Scientist: An isoleucine in a helix of the target has both antibody chains leaning on it. The target is a HicA family toxin of a type II toxin-antitoxin system, from an unclassified Mesorhizobium.

Target: MKAAHRQTLDKIFANPVSASIKWRDVETLLVALGARVSEGRGSRVRFTLNGITLRVHRPHPSPDTKAYVVREIRTFLIDSGVEL

Starting Fv: VH: EVQLVESGGGLVQPGGSLRLSCAASGFTLSTIFMHWVRQAPGKGLEWVASILPKYDFTSYADSVKGRFTISADTSKNTAYLQMNSLRAEDTAVYYCARIARRRGGRRRGNKGLDYWGQGTLVTVSS VL: DIQMTQSPSSLSASVGDRVTITCRASQSIGNSLAWYQQKPGKAPKLLIYSASTLQSGVPSRFSGSRSGTDFTLTISSLQPEDFATYYCQQTKRITPMTFGQGTKVEIK

Predicted structure:
């Protein structure tokens, strides 16, 4: 795992929940972990990994990932069974 | 050889406290989820709490939130369950267990609970 | 949360009988289901994971299958050592975990 991806992963699990994680870094991490990306209506995007699905909206205009989305990403990573 | 050994059970009055321990050996308690699952006498299995020690990520069943705290000390390779404000309905055998993970390029997700401790009995009685 | 409804709650059978236990998930879980055997006074033992894959050391008389959200554990020829309580567990979500209510298998 690249150092940049490990840094993003550590930020995702940091307490308190970070409000400053760039969405691009999250998306890059999820793709690097093997998630399939599917586009939906508007800003909607879906990630599928090991039979687990994450459905979220890409943030805009801010590049930052909202805290509730960070919590959803945590659940997705945990349930997918990827090595952390 | 993977082993999980629970300890700390006993008899306690309602409103009392106990701390359970789960000593792990044969693997490092860090990146693997550890779970507490309980079983009341003659009843089924009920999940209580989980921890991922690396990130101190915790989750609790609604029935124990605010009363129980799961923790881990990775230097001792041990998970803990602090149980406060105990009630009669908390009477159970408490098991610790780990979830099995698969290795490989494709990441095949979670298996089941492949290793369990022997259990420790908690009796809450006035 | 994903609810697991297990049936029957108990059954009696003779040595050599074919025994079938079912679990139904309240929502789709794919093949993310495990089966456990628990003998009196002992911790549960993992029998089957991913709906149909036998855990190492489990006799081949045990098998698992899925049809949609319905899951079946089958013991093809019941042995005296199979007297136990059996539980299913969905493995799609590991927090929270949810188990079926259990099926007690008694030897006639």
């Amino acid at each position: 795992m690249k150092a940049a991806h490990r840094q993003t992963l550590d930020k995702i699990f940091a307490n308190p929940v970070s409000a400053s994680i760039k969405w691009r870094d999250v998306e890059t991490l999820l793709v690097a972990l093997g998630a399939r990306v599917s586009e939906g209506r508007g800003s909607r995007v879906r990630f599928t990994l090991n039979g687990i699905t994450l459905r979220v909206h890409r943030p805009h205009p801010s590049p930052d990932t909202k805290a509730y989305v960070v919590r959803e990403i945590r659940t997705f990573l945990i349930d997918s069974g990827v090595e952390l | 050889e993977v082993q999980l050994v629970e300890s700390g059970g006993g008899l306690v009055q309602p409103g009392g406290s106990l701390r359970l321990s789960c000593a792990a050996s044969g693997f490092t308690l860090s990146t693997i989820f550890m779970h507490w699952v309980r079983q009341a006498p003659g009843k089924g299995l009920e999940w209580v709490a989980s921890i991922l020690p690396k990130y101190d990520f915790t989750s609790y069943a609604d029935s124990v939130k605010g009363r129980f705290t799961i923790s881990a000390d990775t230097s001792k390779n041990t998970a803990y369950l602090q149980m406060n404000s105990l009630r009669a309905e908390d009477t159970a055998v408490y098991y610790c267990a780990r979830i099995a993970r698969r290795r490989g390029g494709r990441r095949r997700g979670n298996k089941g609970l492949d290793y369990w401790g022997q259990g420790t009995l908690v009796t809450v009685s006035s | 949360d994903i609810q697991m409804t297990q049936s029957p709650s108990s059954l009696s059978a003779s040595v050599g009988d074919r025994v079938t236990i079912t679990c139904r998930a309240s929502q789709s879980i794919g093949n993310s289901l495990a089966w456990y055997q628990q003998k009196p006074g002992k911790a549960p033992k993992l029998l089957i994971y991913s709906a149909s894959t036998l855990q190492s050391g489990v006799p081949s008389r045990f098998s698992g299958s899925r049809s949609g959200t319905d899951f079946t554990l089958t013991i093809s020829s019941l042995q005296p050592e199979d007297f136990a309580t059996y539980y299913c567990q969905q493995t799609k979500r590991i927090t929270p975990m949810t188990f079926g209510q259990g099926t007690k298998v008694e030897i006639k």

Colleague: That is Ile78. Numbering is sequential along each chain; H: and L: mark the binder's heavy and light chains, and target residues have no prefix. All structures and binding changes here are computed predictions, not observations.

Scientist: Should I expect H:R101Q+H:R107Q to leave binding intact, or change it?

Colleague: Leave it intact, as modelled. These CDR-H3 arginines give up hydrogen bonds, H:Arg101 to the Gly81 and Val82 backbone, H:Arg107 to Asn50. H:Thr31 gains contacts with Glu83 and Leu84, perhaps compensating. The parent sequence stays.

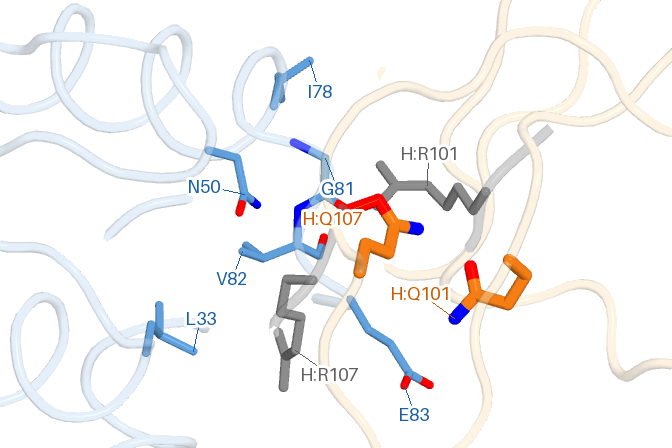
H:R101Q+H:R107Q near Asn50, Gly81, Val82 and Glu83, with old side chains gray, new ones orange and target residues blue. The close-ups each come from a single predicted structure, whose polar contacts are dashed; the text goes by what most predictions agree on, which may be fewer bonds.

Scientist: Would H:L52Y bind better or worse than the parent sequence?

Colleague: Better, by prediction. In CDR-H2, leucine only grazes Leu84, the target's last residue. Tyrosine packs against it and hydrogen-bonds to its backbone, probably thanks to its longer reach and hydroxyl. Nearby, H:Tyr55 gains a bond to Arg6. This becomes the parent sequence.

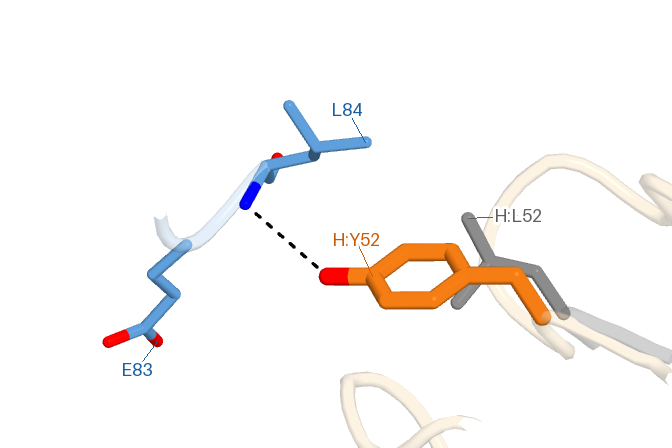
H:L52Y beside Glu83 and Leu84.

Scientist: What consequence does H:F57Y+L:I94V have?

Colleague: Predicted binding becomes stronger, and both mutations carry forward. H:Tyr57 covers Phe13, Arg74 and Ile78 as phenylalanine does. In CDR-L3, L:Val94 keeps isoleucine's packing on Ile78 and backbone bond to Asp79. These contacts don't explain the gain, and neither mutation can be credited alone.

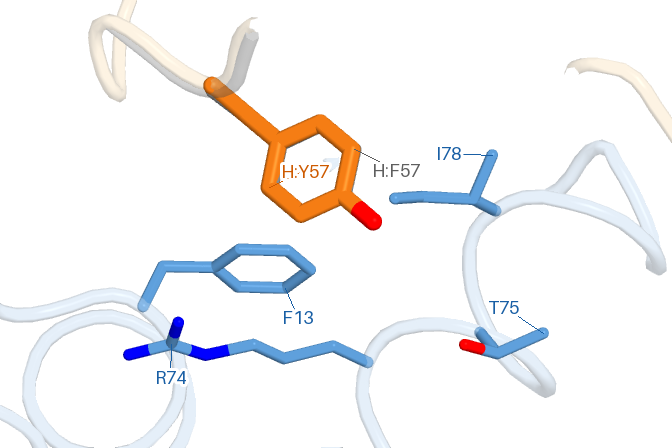
H:F57Y with Phe13, Arg74, Thr75 and Ile78.

Scientist: Is H:F33M+H:Y52Q something I'd regret ordering?

Colleague: Not really; modelled binding is unchanged, so the parent sequence stays. Methionine in CDR-H1 takes over the ring's packing on Ile78, suggesting that another hydrophobic side chain can serve. H:Gln52 loses the hydrogen bond to Leu84 but still rests against it.

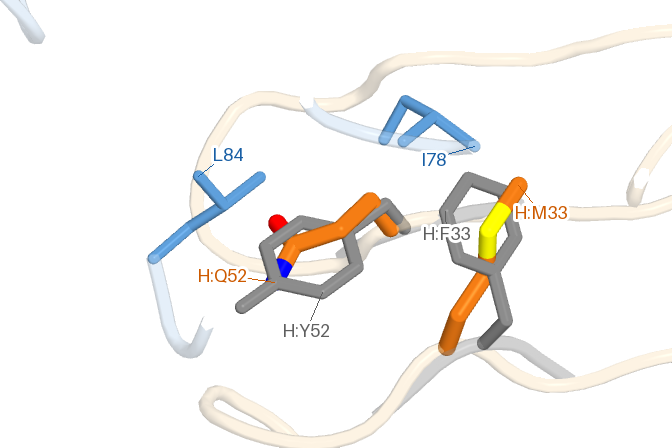
H:F33M+H:Y52Q with Ile78 and Leu84.

Scientist: In what direction, if any, would H:K54L+H:Y57N move binding?

Colleague: It stays put in the prediction, and neither is kept. Replacing H:Lys54 removes a bond to the Leu84 backbone, but also a positive charge close to Arg6. H:Asn57 loses most of the ring's packing. Relief of repulsion might offset those losses.

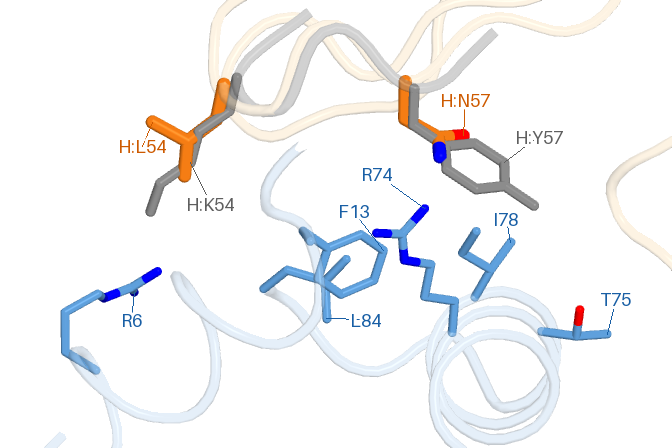
H:K54L+H:Y57N with Arg6, Phe13, Arg74, Ile78 and Leu84.

Scientist: Should I expect H:Y52M+H:G109D to change binding?

Colleague: No, it is predicted to stay intact. Methionine only brushes Leu84, and aspartate loses glycine's faint contact with Asn50, Ser80 and Gly81. New contacts from H:Arg101 and L:Lys92 may make up the difference. The parent sequence stands.

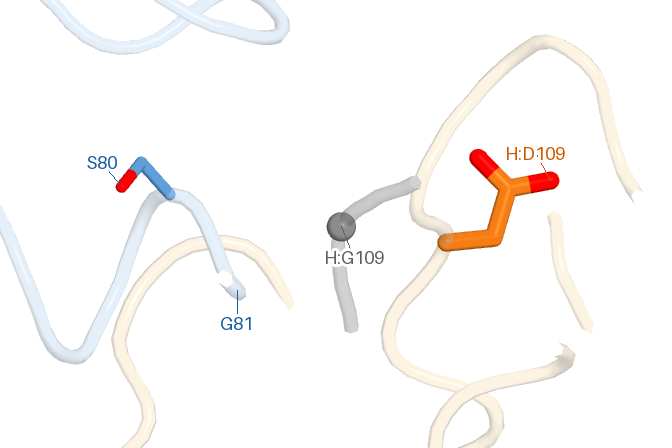
H:G109D near Ser80 and Gly81.

Scientist: Would H:R107S bind better or worse?

Colleague: Neither; the model puts it about level, and it isn't adopted. Arginine's packing on Val82 gives way to a serine hydrogen bond with the Gly81 backbone, apparently an even trade.

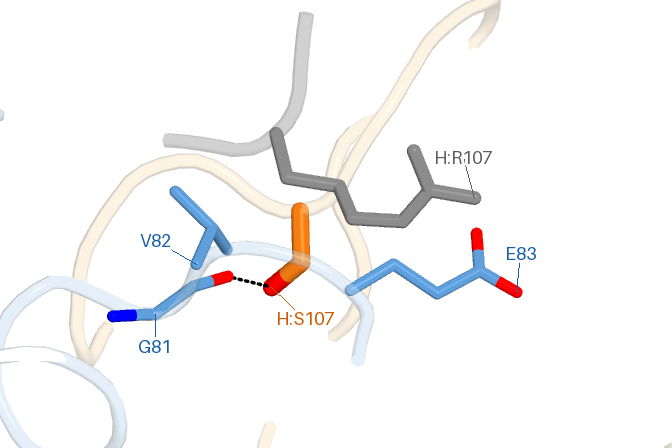
H:R107S beside Gly81, Val82 and Glu83.

Scientist: What consequence does H:R107Q+H:G109I have?

Colleague: None for predicted binding, so the parent sequence remains. Glutamine leaves Val82 and skims Asn50, isoleucine finds no lasting contact, and H:Tyr52 loses its bond to Leu84. This stretch of CDR-H3 seems to contribute little.

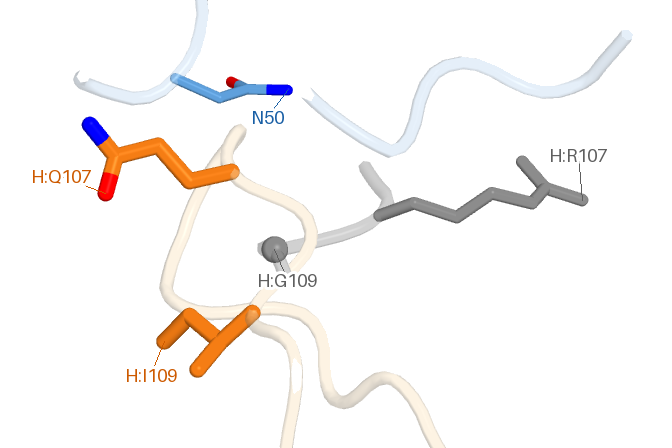
H:R107Q+H:G109I near Asn50, with the old binder laid onto the new pose.

Scientist: Would I regret ordering H:Y52D+H:R106K?

Colleague: Probably; predicted binding gets far worse, and the pair is dropped. The mutant cannot be placed reliably on the target. H:Arg106 has no stable contact to lose, so I suspect the aspartate: it replaces the ring on Leu84 with a negative charge near Glu83 and the chain's end. Neutral glutamine and methionine are tolerated there, though none of these is tested alone.

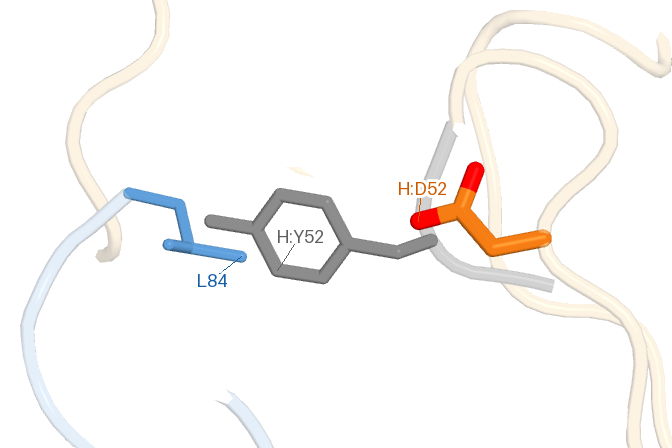
H:Y52D with Leu84.

Scientist: Which way, if any, would H:Y55L move binding?

Colleague: Downward, in the model, so tyrosine stays. Leucine still packs on Phe13 and Leu84, but loses the hydrogen bonds to Arg6 and Asp10 and the packing on Asp10. H:Lys54 also lets go of Leu84. This spot appears to need a polar tip as well as hydrophobic bulk.

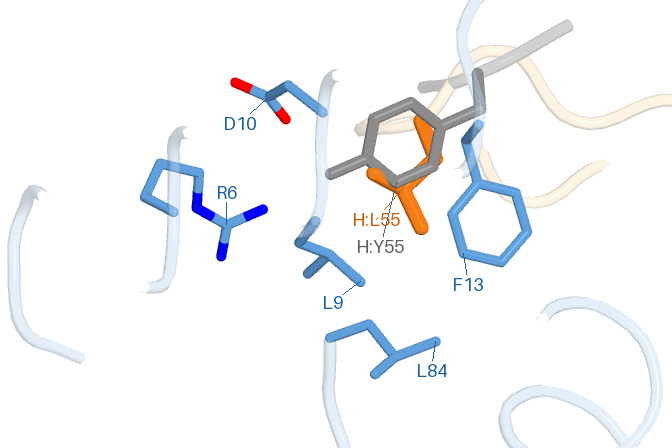
H:Y55L with Arg6, Leu9, Asp10, Phe13 and Leu84.

Scientist: Should I expect H:Y57D+L:K92N to leave binding intact, or change it?

Colleague: Change it for the worse, by prediction, and neither is kept. Aspartate gives up most of the packing on Phe13, Arg74 and Ile78, while light-chain position 92 stays marginal to Ile52 and Asp79. The earlier mutant with H:Asn57 loses that packing too yet holds level, so the cost may lie in a charge beside hydrophobic residues, or in the partner mutations differing.

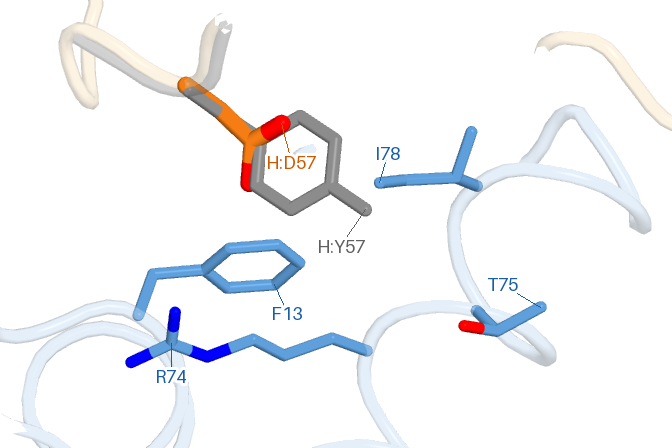
H:Y57D with Phe13, Arg74, Thr75 and Ile78.

Scientist: Would L:V94P bind better or worse than the parent sequence?

Colleague: Worse, as computed, so valine stays. Proline packs on Ile78 and Asp79, but the backbone hydrogen bond to Asp79 disappears, plausibly because proline has no amide hydrogen to donate. The binder shifts and H:Tyr52 loses its bond to Leu84, despite new contacts from H:Arg101.

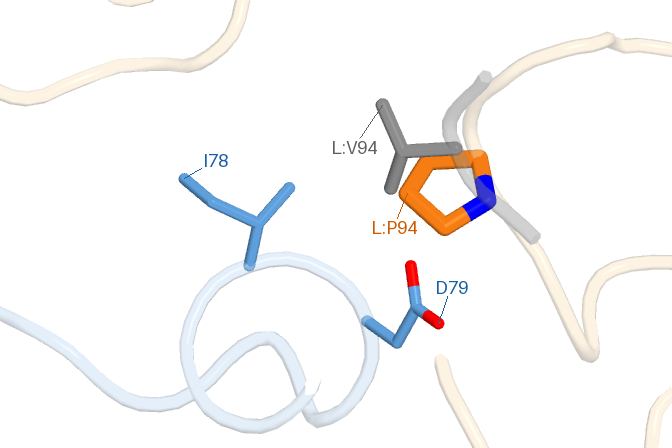
L:V94P with Ile78 and Asp79.

Scientist: What consequence does H:R107E+H:G109Q have?

Colleague: None; modelled binding is unchanged, as is the parent sequence. The packing on Val82 goes, and neither new side chain settles on the target. Even charge reversal passes here, which fits a peripheral role.

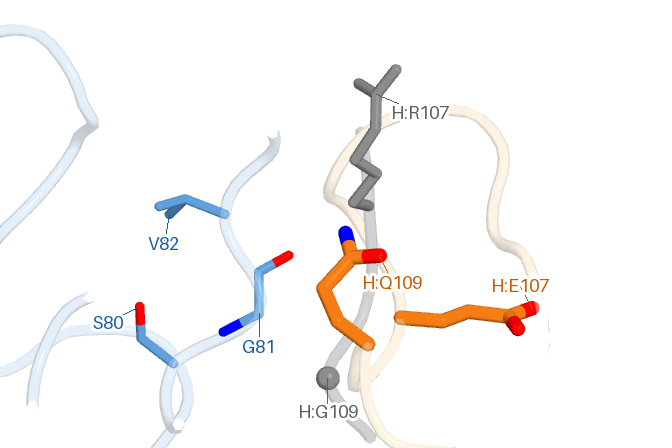
H:R107E+H:G109Q near Ser80, Gly81 and Val82, with the old binder laid onto the new pose.

Scientist: Is L:S32F+L:T95H something I'd regret ordering?

Colleague: No, it improves predicted binding, and both join the parent sequence. Neither old residue holds a contact. Phenylalanine now reaches from CDR-L1 to Gly51 and Ile52, histidine brushes Ile78 and Asp79, and H:Asn110 gains bonds to the backbone of those last two. The added hydrophobic contact is a plausible cause, but the mutations aren't separated.

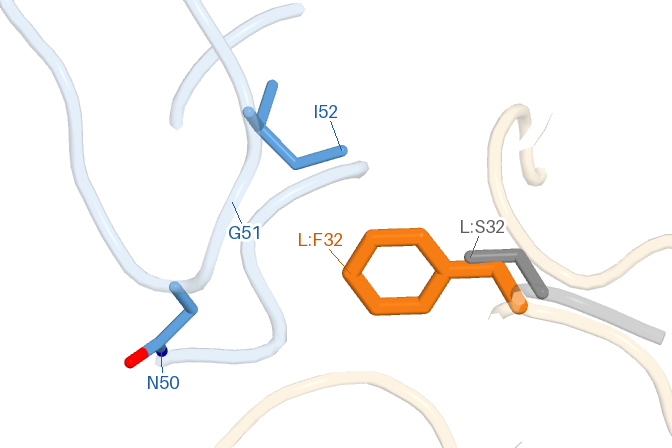
L:S32F with Asn50, Gly51 and Ile52.

Scientist: In what direction, if any, would H:Y55D+H:N110Q move binding?

Colleague: Sharply downward in the prediction, with no trustworthy pose, so both are discarded. Aspartate removes the ring bridging Arg6, Asp10, Phe13 and Leu84, and could repel Asp10. The longer glutamine may also disrupt asparagine's bonds to the Ile78 and Asp79 backbone. Either could be responsible.

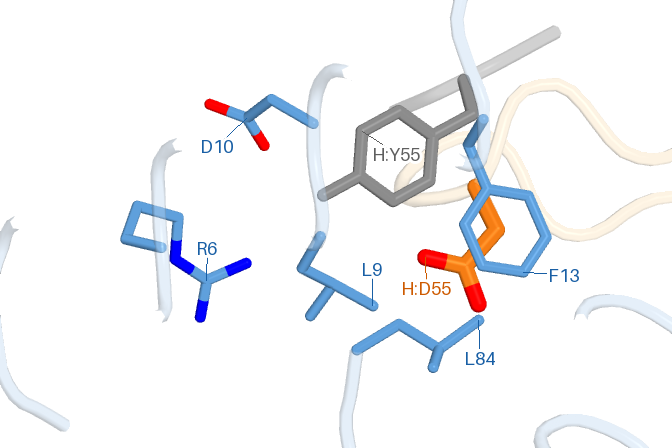
H:Y55D with Arg6, Asp10, Phe13 and Leu84, the mutant laid onto the earlier design's pose.

Scientist: Should I expect H:D56E to leave binding intact, or change it?

Colleague: Leave it intact, as modelled, and it isn't taken up. Aspartate only skims Asn15, and glutamate keeps the charge without holding any contact, so little seems at stake.

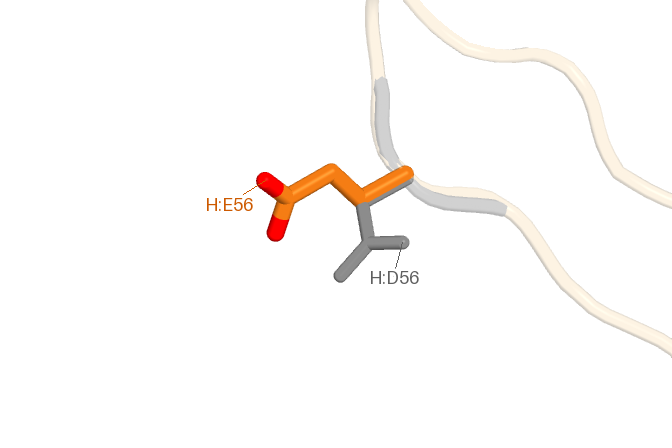
H:D56E, with no target residue close enough to be drawn.

Scientist: Which design comes out best overall?

Colleague: The one carrying H:L52Y+H:F57Y+L:S32F+L:I94V+L:T95H. It is predicted to bind far better than the starting Fv, with a confidently modelled interface.

Final Fv: VH: EVQLVESGGGLVQPGGSLRLSCAASGFTLSTIFMHWVRQAPGKGLEWVASIYPKYDYTSYADSVKGRFTISADTSKNTAYLQMNSLRAEDTAVYYCARIARRRGGRRRGNKGLDYWGQGTLVTVSS VL: DIQMTQSPSSLSASVGDRVTITCRASQSIGNFLAWYQQKPGKAPKLLIYSASTLQSGVPSRFSGSRSGTDFTLTISSLQPEDFATYYCQQTKRVHPMTFGQGTKVEIK

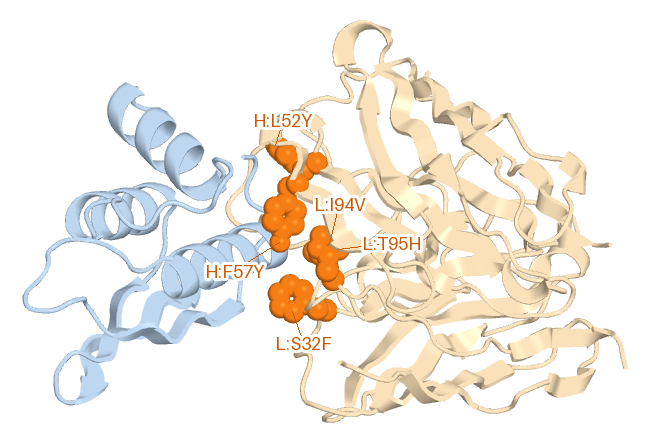
The whole final complex, target pale blue and binder pale orange, with side chains that differ from the start as orange spheres.

Scientist: So what does this target want from a binder?

Colleague: The predictions favor hydrophobic cover over Ile78, Phe13 and Leu84, edged with hydrogen bonds. In CDR-H2, H:Tyr55 supplies both packing and bonds to Arg6 and Asp10. H:Tyr52 suits Leu84 and H:Tyr57 suits Phe13 and Ile78, although both positions tolerate some neutral replacements in paired mutants.

Around Ile78 and Asp79, they favor phenylalanine or methionine at H:33, a small hydrophobic residue with a free backbone amide at L:94, and H:Asn110 bonding to the target's backbone. The best design also lays L:Phe32 over Gly51 and Ile52, and pairs L:Arg93 with Asp79 and H:Arg101 with Glu83. H:107 and H:109 accept varied side chains.

Avoid proline at L:94 and leucine at H:55, and be wary of aspartate at H:52, H:55 or H:57, since every mutant carrying one is predicted to bind worse.